Researcher: The target is 2-iminobutanoate/2-iminopropanoate deaminase from Conexibacter: MKRQVRTDKTPAPSGSYSQAIVSGGVVYTAGQGPFRPGSDEPVGEDVAAQTRQTLENLAAVLEAAGSSMEAVVKTTVFLHDLGEFAEFDAVYAEYFPDPKPARSTIGCDLGFFKVEIEAVAAVTS

The starting antibody Fv is: VH: EVQLAESGGGLVQPGGSLRLSCAASGFTLGLDLMHWVRQVTGNGLEWVSTIAPRGLTSYSDSVKGRFTVSRENAKNALFLQINGLRAGDTAVYYCARSSRSLHYALDLWGRGTLVTVSS VL: DIQMTQSPSSLSASLGDRVTITCRASQTIKNYLNWYQQKPGKAPKLLIYGADKLQIGVPSRFSGSGSGTDFTLTISSLQPEDFATYYCQQAHRRPRVTFGQGTRLEIK

Predicted complex (target, then binder):
Amino acid sequence: MKRQVRTDKTPAPSGSYSQAIVSGGVVYTAGQGPFRPGSDEPVGEDVAAQTRQTLENLAAVLEAAGSSMEAVVKTTVFLHDLGEFAEFDAVYAEYFPDPKPARSTIGCDLGFFKVEIEAVAAVTS
Amino acid sequence: EVQLAESGGGLVQPGGSLRLSCAASGFTLGLDLMHWVRQVTGNGLEWVSTIAPRGLTSYSDSVKGRFTVSRENAKNALFLQINGLRAGDTAVYYCARSSRSLHYALDLWGRGTLVTVSS
Amino acid sequence: DIQMTQSPSSLSASLGDRVTITCRASQTIKNYLNWYQQKPGKAPKLLIYGADKLQIGVPSRFSGSGSGTDFTLTISSLQPEDFATYYCQQAHRRPRVTFGQGTRLEIK
Repeated sequence: MKRQVRTDKTPAPSGSYSQAIVSGGVVYTAGQGPFRPGSDEPVGEDVAAQTRQTLENLAAVLEAAGSSMEAVVKTTVFLHDLGEFAEFDAVYAEYFPDPKPARSTIGCDLGFFKVEIEAVAAVTS
Repeated sequence: EVQLAESGGGLVQPGGSLRLSCAASGFTLGLDLMHWVRQVTGNGLEWVSTIAPRGLTSYSDSVKGRFTVSRENAKNALFLQINGLRAGDTAVYYCARSSRSLHYALDLWGRGTLVTVSS
Repeated sequence: DIQMTQSPSSLSASLGDRVTITCRASQTIKNYLNWYQQKPGKAPKLLIYGADKLQIGVPSRFSGSGSGTDFTLTISSLQPEDFATYYCQQAHRRPRVTFGQGTRLEIK
């Protein structure tokens, strides 16, 4: 059975999806963006600031799911501009202890924000 | 040809509501950032709302809580539900398209639809 | 919000004149500055995007320059169809784009 994760600490879904789903002791998060709950503009103008907010949202969704950043095994990263990879990666590295999760990073048009991240993690509580 | 066409404007009393429509032809509306922009007669342009391809929406502070932008991909159409109308909302309402390749410039505009709020 | 200030607010010029309109942003917008032309009763029309790139179908007498906070639109030889209102617009802070207040260009 799958369990929906809901939290008011990250933005509500803007479409037909859940913030995260737990199934079989595994957390699957939706892509997190650089927004605060109730806000419709990205936090910060550069990719570093937006990555920080995105990862704070990811951490909050994982906590609501009974997980943590330490339990993340896989991330998928969407970058608006791959030319900003190094700036993104420097902030990303601050949020994950060793061993780092497996990661895919791909460039795509995100519209009016610079970074989106989803994660797969083990439930820890 | 690539076009946007607005409709649904009209005369409405303060506190009233209208639903504005924007039909796209010649391109798929749901693949671009779409915007509502308004202009009071003889005055400048004001951004009202944006909807992204994946459904994320954003509103100017002056309309937040009263206006709702939406999209129906099957109809290739954009909508703006405008509630709690005030005299300051009297304007021509344009829908417009932007894309990353043009530095998010608004490269396609409709002809506009007039909303008049009067008692 | 990023404020966009255009100068002058209105301008009278003769056919054949070189016309310059300026736009200043309240903070850096890099090159995310766009210019529009609007004739009475019509929607705005994109002229210049990315500060200095000419939109397809726009005559080469139009040009744009600048970066950061200070930008210029130039018409090298004014034609009758150029009498209109011109707007600058920043797209750096998205989605909250903002427009300048406009510059009305009239026949002298």

How does it sit?

Modeller: Every structure and outcome here is computed, not measured in an assay. Numbering is sequential along each chain; antibody residues are marked heavy or light, and the rest are the target's.

Heavy L33, T50 and L56 and light R94 and P95 surround target F112. Salt bridges join heavy R54 to target E116, heavy K64 to target D40, and light R93 and R96 to target E41. Heavy R100 and Y104 hydrogen-bond to target H80.

Researcher: Is heavy Y59P + light R94K good or bad news for binding?

Modeller: Bad news: predicted binding falls sharply against the start, our reference. Heavy Y59's backbone hydrogen-bonds to target D40, and light R94 rests against target F112. The variant cannot be placed reliably, and neither mutation can be singled out.

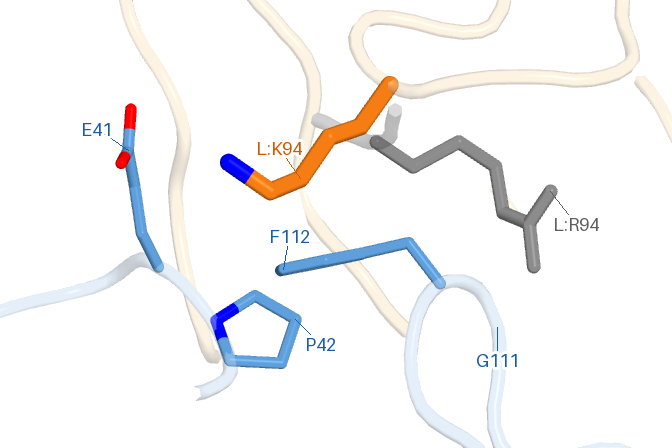
Light R94K near target E41, P42, G111 and F112, with the old side chain gray, the new orange and target residues blue. Each close-up shows one of several predicted models, with close polar atoms joined by dashes; a bond that most other predictions lack is treated as absent in the text.

Researcher: Quick check on heavy Y59R + R100H: gain, loss, or wash?

Modeller: A predicted loss. Heavy R100 lies against target H80 and hydrogen-bonds to its backbone. Histidine may lack the reach, but heavy Y59 changes too, and no trustworthy pose emerges.

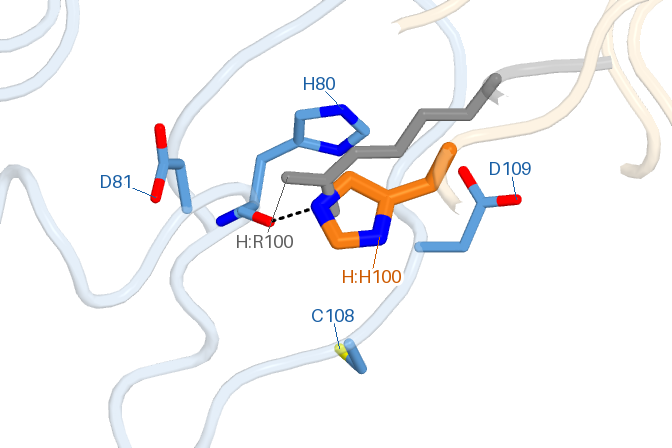
Heavy R100H with target H80, D81, C108 and D109.

Researcher: How does light R94S bind compared with the reference?

Modeller: Far more weakly, by prediction. Its placement is uncertain, but serine is presumably too short to replace arginine's long side chain against target F112.

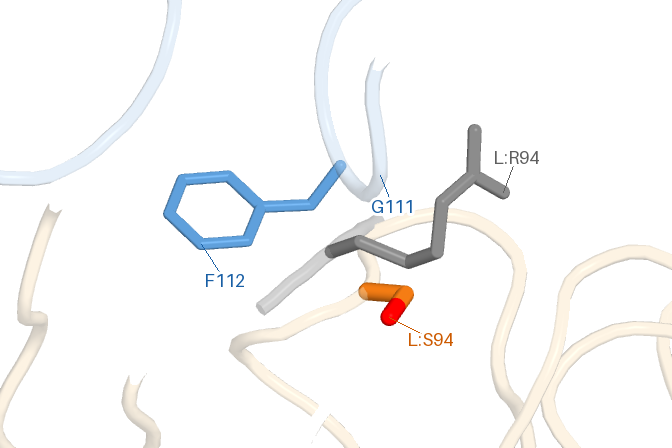
Light R94S, laid onto the earlier pose, with target G111 and F112.

Researcher: What is the expected outcome of heavy H103K + Y104D?

Modeller: Improved binding is expected, making this the reference. Heavy H103 has no steady contact, whereas lysine forms a salt bridge with target D81. At heavy 104, aspartate keeps a hydrogen bond to target H80 and nestles against it, giving up tyrosine's bond to target G111.

The pose also shifts, pairing light K30 with target E84 and shedding some target D40 contacts. Matching the acidic surface plausibly helps, though neither mutation is tested alone.

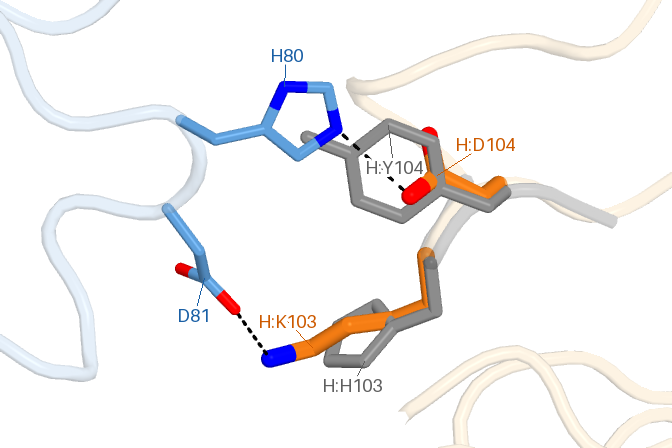
Heavy H103K + Y104D with target H80 and D81, the old binder laid onto the new pose.

Researcher: Is heavy D32H + L33G good or bad news?

Modeller: Good news: predicted binding rises, and this becomes the reference. Heavy 32 has no stable contact before or after, and glycine at heavy 33 loses leucine's contact with target G111. The contacts don't explain the gain.

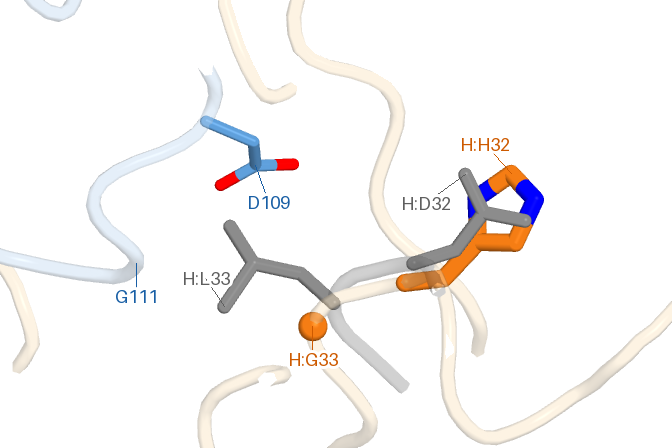
Heavy D32H + L33G with target D109 and G111.

Researcher: Heavy T57V + D104N: gain, loss, or wash?

Modeller: A computed loss. Heavy 57 only grazes target D40 and F112 either way. Heavy N104 keeps the hydrogen bond to target H80 but loses the packing, while light Q27 and R93 lose bonds to target E45. Aspartate's charge may suit that histidine better, though the paired mutation clouds this.

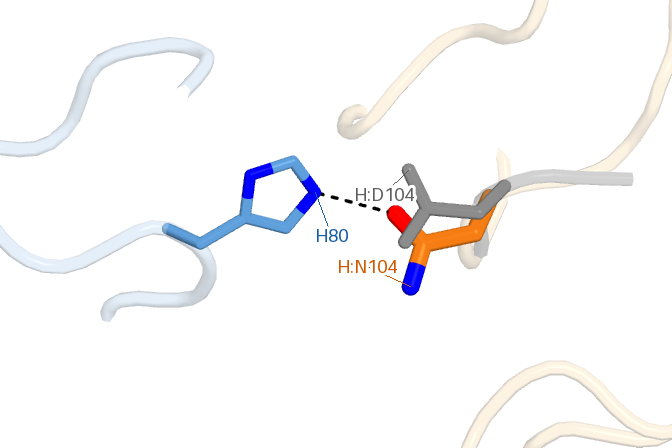
Heavy D104N with target H80.

Researcher: Describe how light H92Y compares with the reference.

Modeller: It is predicted to bind about as well, so the reference stays. Both rings lean on target D46, and the hydrogen bond to target K114 uses the antibody's backbone, which may explain the tolerance.

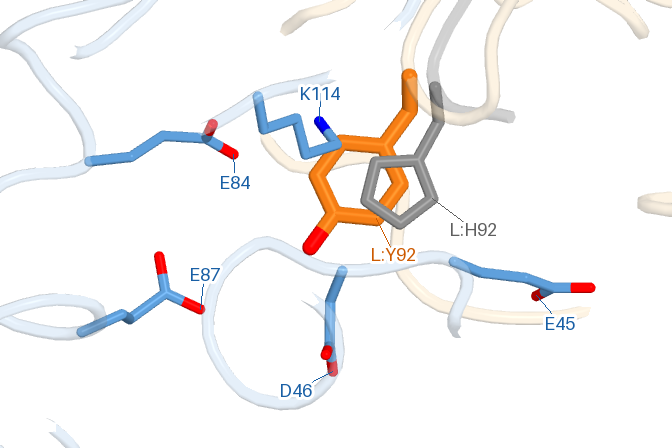
Light H92Y with target E45, D46 and K114.

Researcher: What should we expect from heavy R100L + light P95L?

Modeller: Greatly diminished binding is predicted. In the reference, heavy R100 stretches across target H80, C108 and D109, and light P95 touches target F112. The variant has no dependable pose. Leucine offers neither arginine's polar tip nor proline's rigidity, and either could matter.

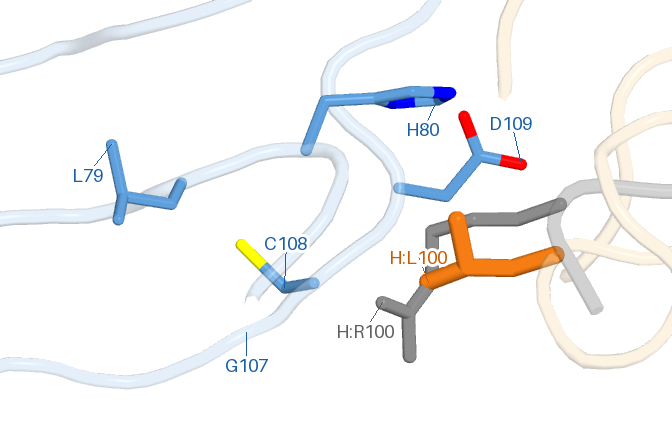
Heavy R100L with target H80, C108 and D109.

Researcher: Is heavy R100G good or bad news?

Modeller: Bad news: modelled binding suffers badly. Glycine merely brushes target H80, D81 and D109, without arginine's packing or hydrogen bond. The pose shifts, and light-chain bonds to target E45, E84 and K114 disappear, despite new contacts elsewhere. This single mutation suggests heavy R100 anchors the wider interface.

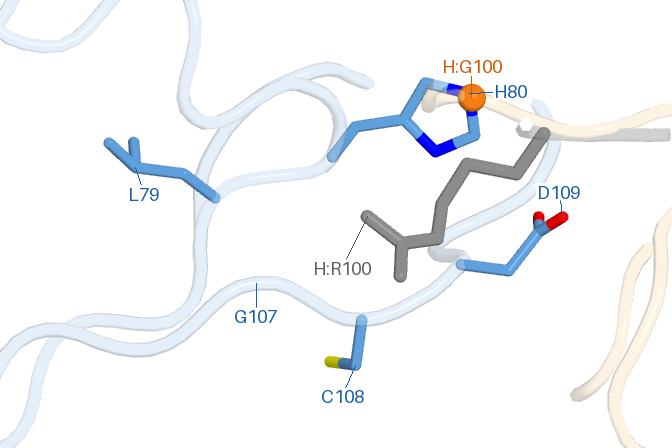
Heavy R100G with target H80, G107, C108 and D109.

Researcher: Quick check on heavy K103R + light R94K: gain, loss, or wash?

Modeller: A predicted loss. Heavy R103 hardly reaches target D81, so that salt bridge goes. Light K94 trades arginine's contacts with target G111 and F112 for bonds to target E41 and E45, and light P95 also leaves target F112. Preserving charge does not guarantee the same partners.

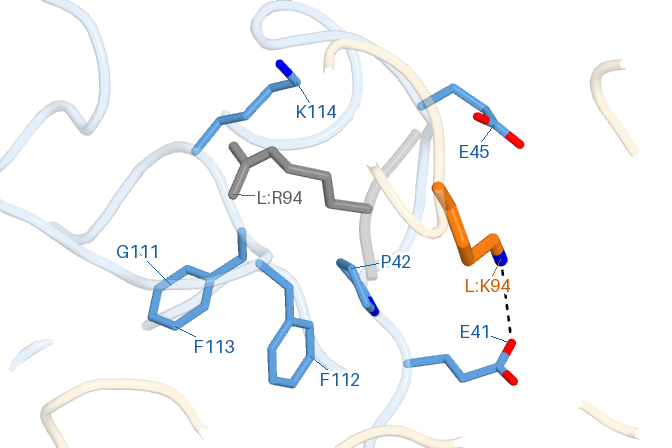
Light R94K with target E41, E45, G111 and F112.

Researcher: How does heavy A52Y compare with the reference?

Modeller: Computed binding is about equal, so alanine stays. Tyrosine keeps the contact with target F112 and adds target G111, but the pose moves and light Q27 and R94 lose hydrogen bonds. The gains and losses may cancel.

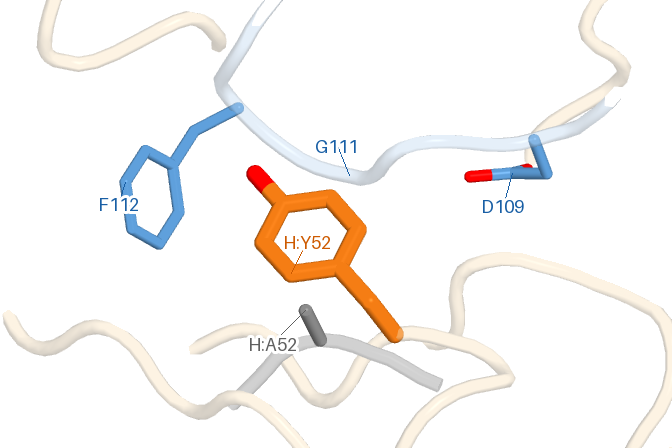
Heavy A52Y with target D109, G111 and F112.

Researcher: What is the expected outcome of heavy D104L + light H92F?

Modeller: Much weaker binding is expected, with no reliable pose. Leucine's side chain cannot reproduce heavy D104's hydrogen bond to target H80. Light 92, beside target D46, tolerates tyrosine, so leucine is the likelier cause, though that is unproven.

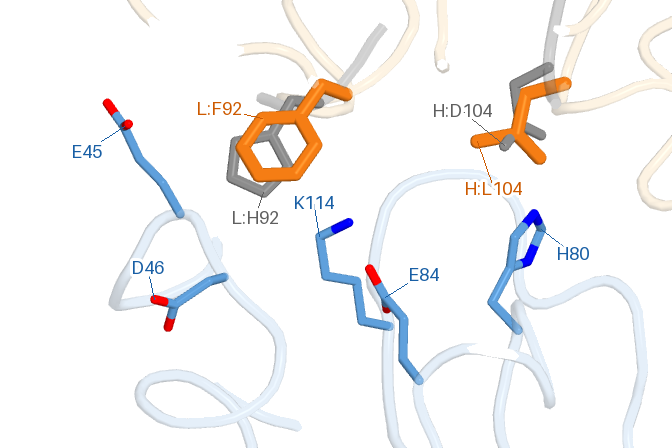
Heavy D104L + light H92F with target D46, H80 and K114.

Researcher: Is light Y32E good or bad news?

Modeller: Good news: predicted binding rises, giving a new reference. Tyrosine hydrogen-bonds to target D81 and E84; glutamate instead forms a salt bridge with target K114. Heavy T50, P53 and S58 gain contacts with target F112, D109 and D40, respectively. Together these apparently outweigh placing glutamate near the like-charged target E84 and losing contacts from light K30 and H92.

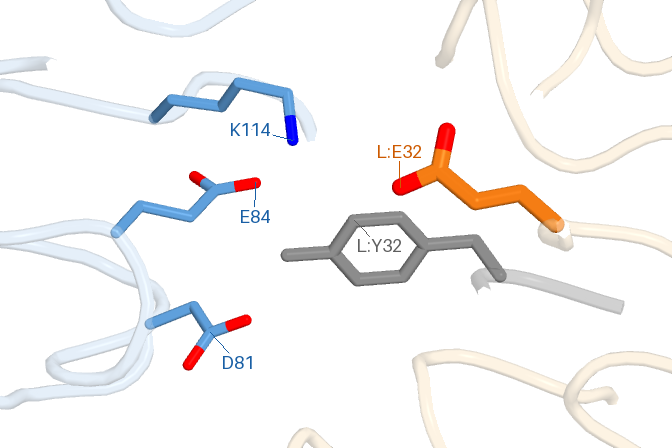
Light Y32E with target D81, E84 and K114.

Researcher: Heavy R54V + light R93Y: gain, loss, or wash?

Modeller: A large predicted loss. Valine gives up heavy R54's salt bridge to target E116, and heavy S58 lets go of target D40. Light Y93 rests on target E45 as arginine does, so I suspect the missing bridge, although neither mutation is isolated.

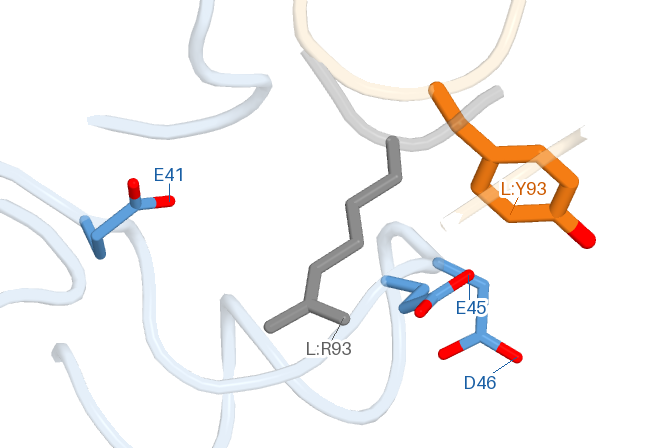
Light R93Y with target E41, E45 and D46.

Researcher: Describe how heavy R100G + light R96G compares with the reference.

Modeller: It is modelled to bind far more weakly, and its position is unresolved. The glycines remove the side chains that cover target H80, C108 and D109 and bridge to target E41. Heavy R100G already fares poorly alone, so light R96G's share is unknown.

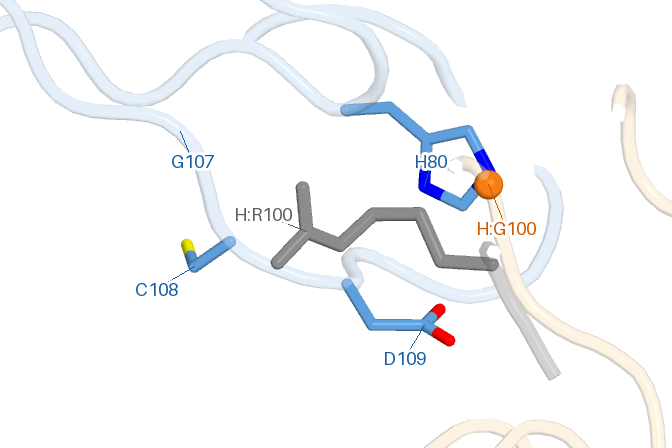
Heavy R100G beside target H80, G107, C108 and D109.

Researcher: What should we expect from light R93P?

Modeller: Sharply diminished binding is predicted. Arginine lies against target E45, whereas proline meets target K114. Neighbouring light R94 loses its hold on target G111 and F112, suggesting that proline's constrained backbone reshapes the loop.

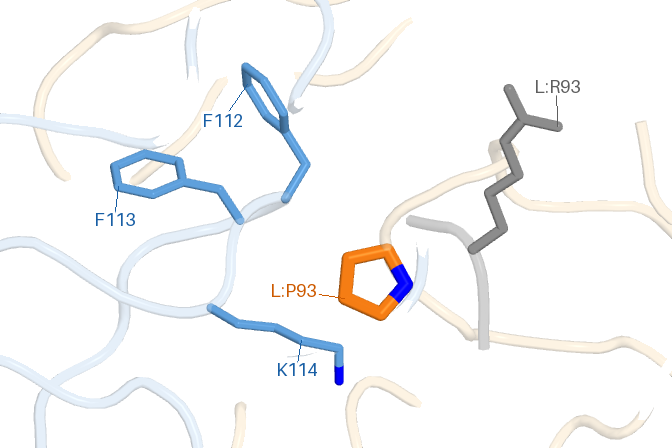
Light R93P with target F112, F113 and K114, the old binder laid onto the new pose.

Researcher: Which design comes out best overall?

Modeller: The one carrying heavy D32H + L33G + H103K + Y104D and light Y32E. It is predicted to bind far better than the start, with a confidently modelled interface: VH: EVQLAESGGGLVQPGGSLRLSCAASGFTLGLHGMHWVRQVTGNGLEWVSTIAPRGLTSYSDSVKGRFTVSRENAKNALFLQINGLRAGDTAVYYCARSSRSLKDALDLWGRGTLVTVSS VL: DIQMTQSPSSLSASLGDRVTITCRASQTIKNELNWYQQKPGKAPKLLIYGADKLQIGVPSRFSGSGSGTDFTLTISSLQPEDFATYYCQQAHRRPRVTFGQGTRLEIK

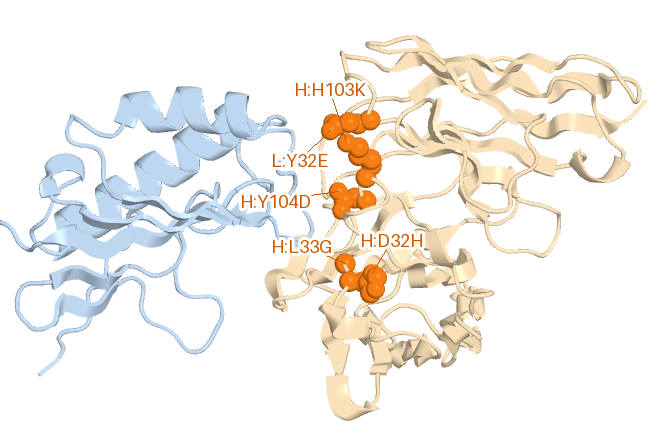
The final complex, target pale blue and binder pale orange, with side chains that differ from the start as orange spheres.

Researcher: So what does this target want from a binder?

Modeller: The predictions favor close packing around target F112, from heavy T50, A52, L56 and S58 and light R94 and P95, surrounded by matched charges. Heavy R54, K64 and K103 meet target E116, D40 and D81, respectively; light R96 meets target E41; and acidic light E32 meets target K114. At target H80, they favor a long arginine at heavy 100 and aspartate at heavy 104.

Tyrosine is tolerated at heavy 52 and light 92, without clear benefit. The predictions argue against stripping back heavy R100 or light R94, or putting proline at light 93. Less certainly, because the mutations come in pairs, they also disfavor hydrophobic replacements for heavy R54 and D104.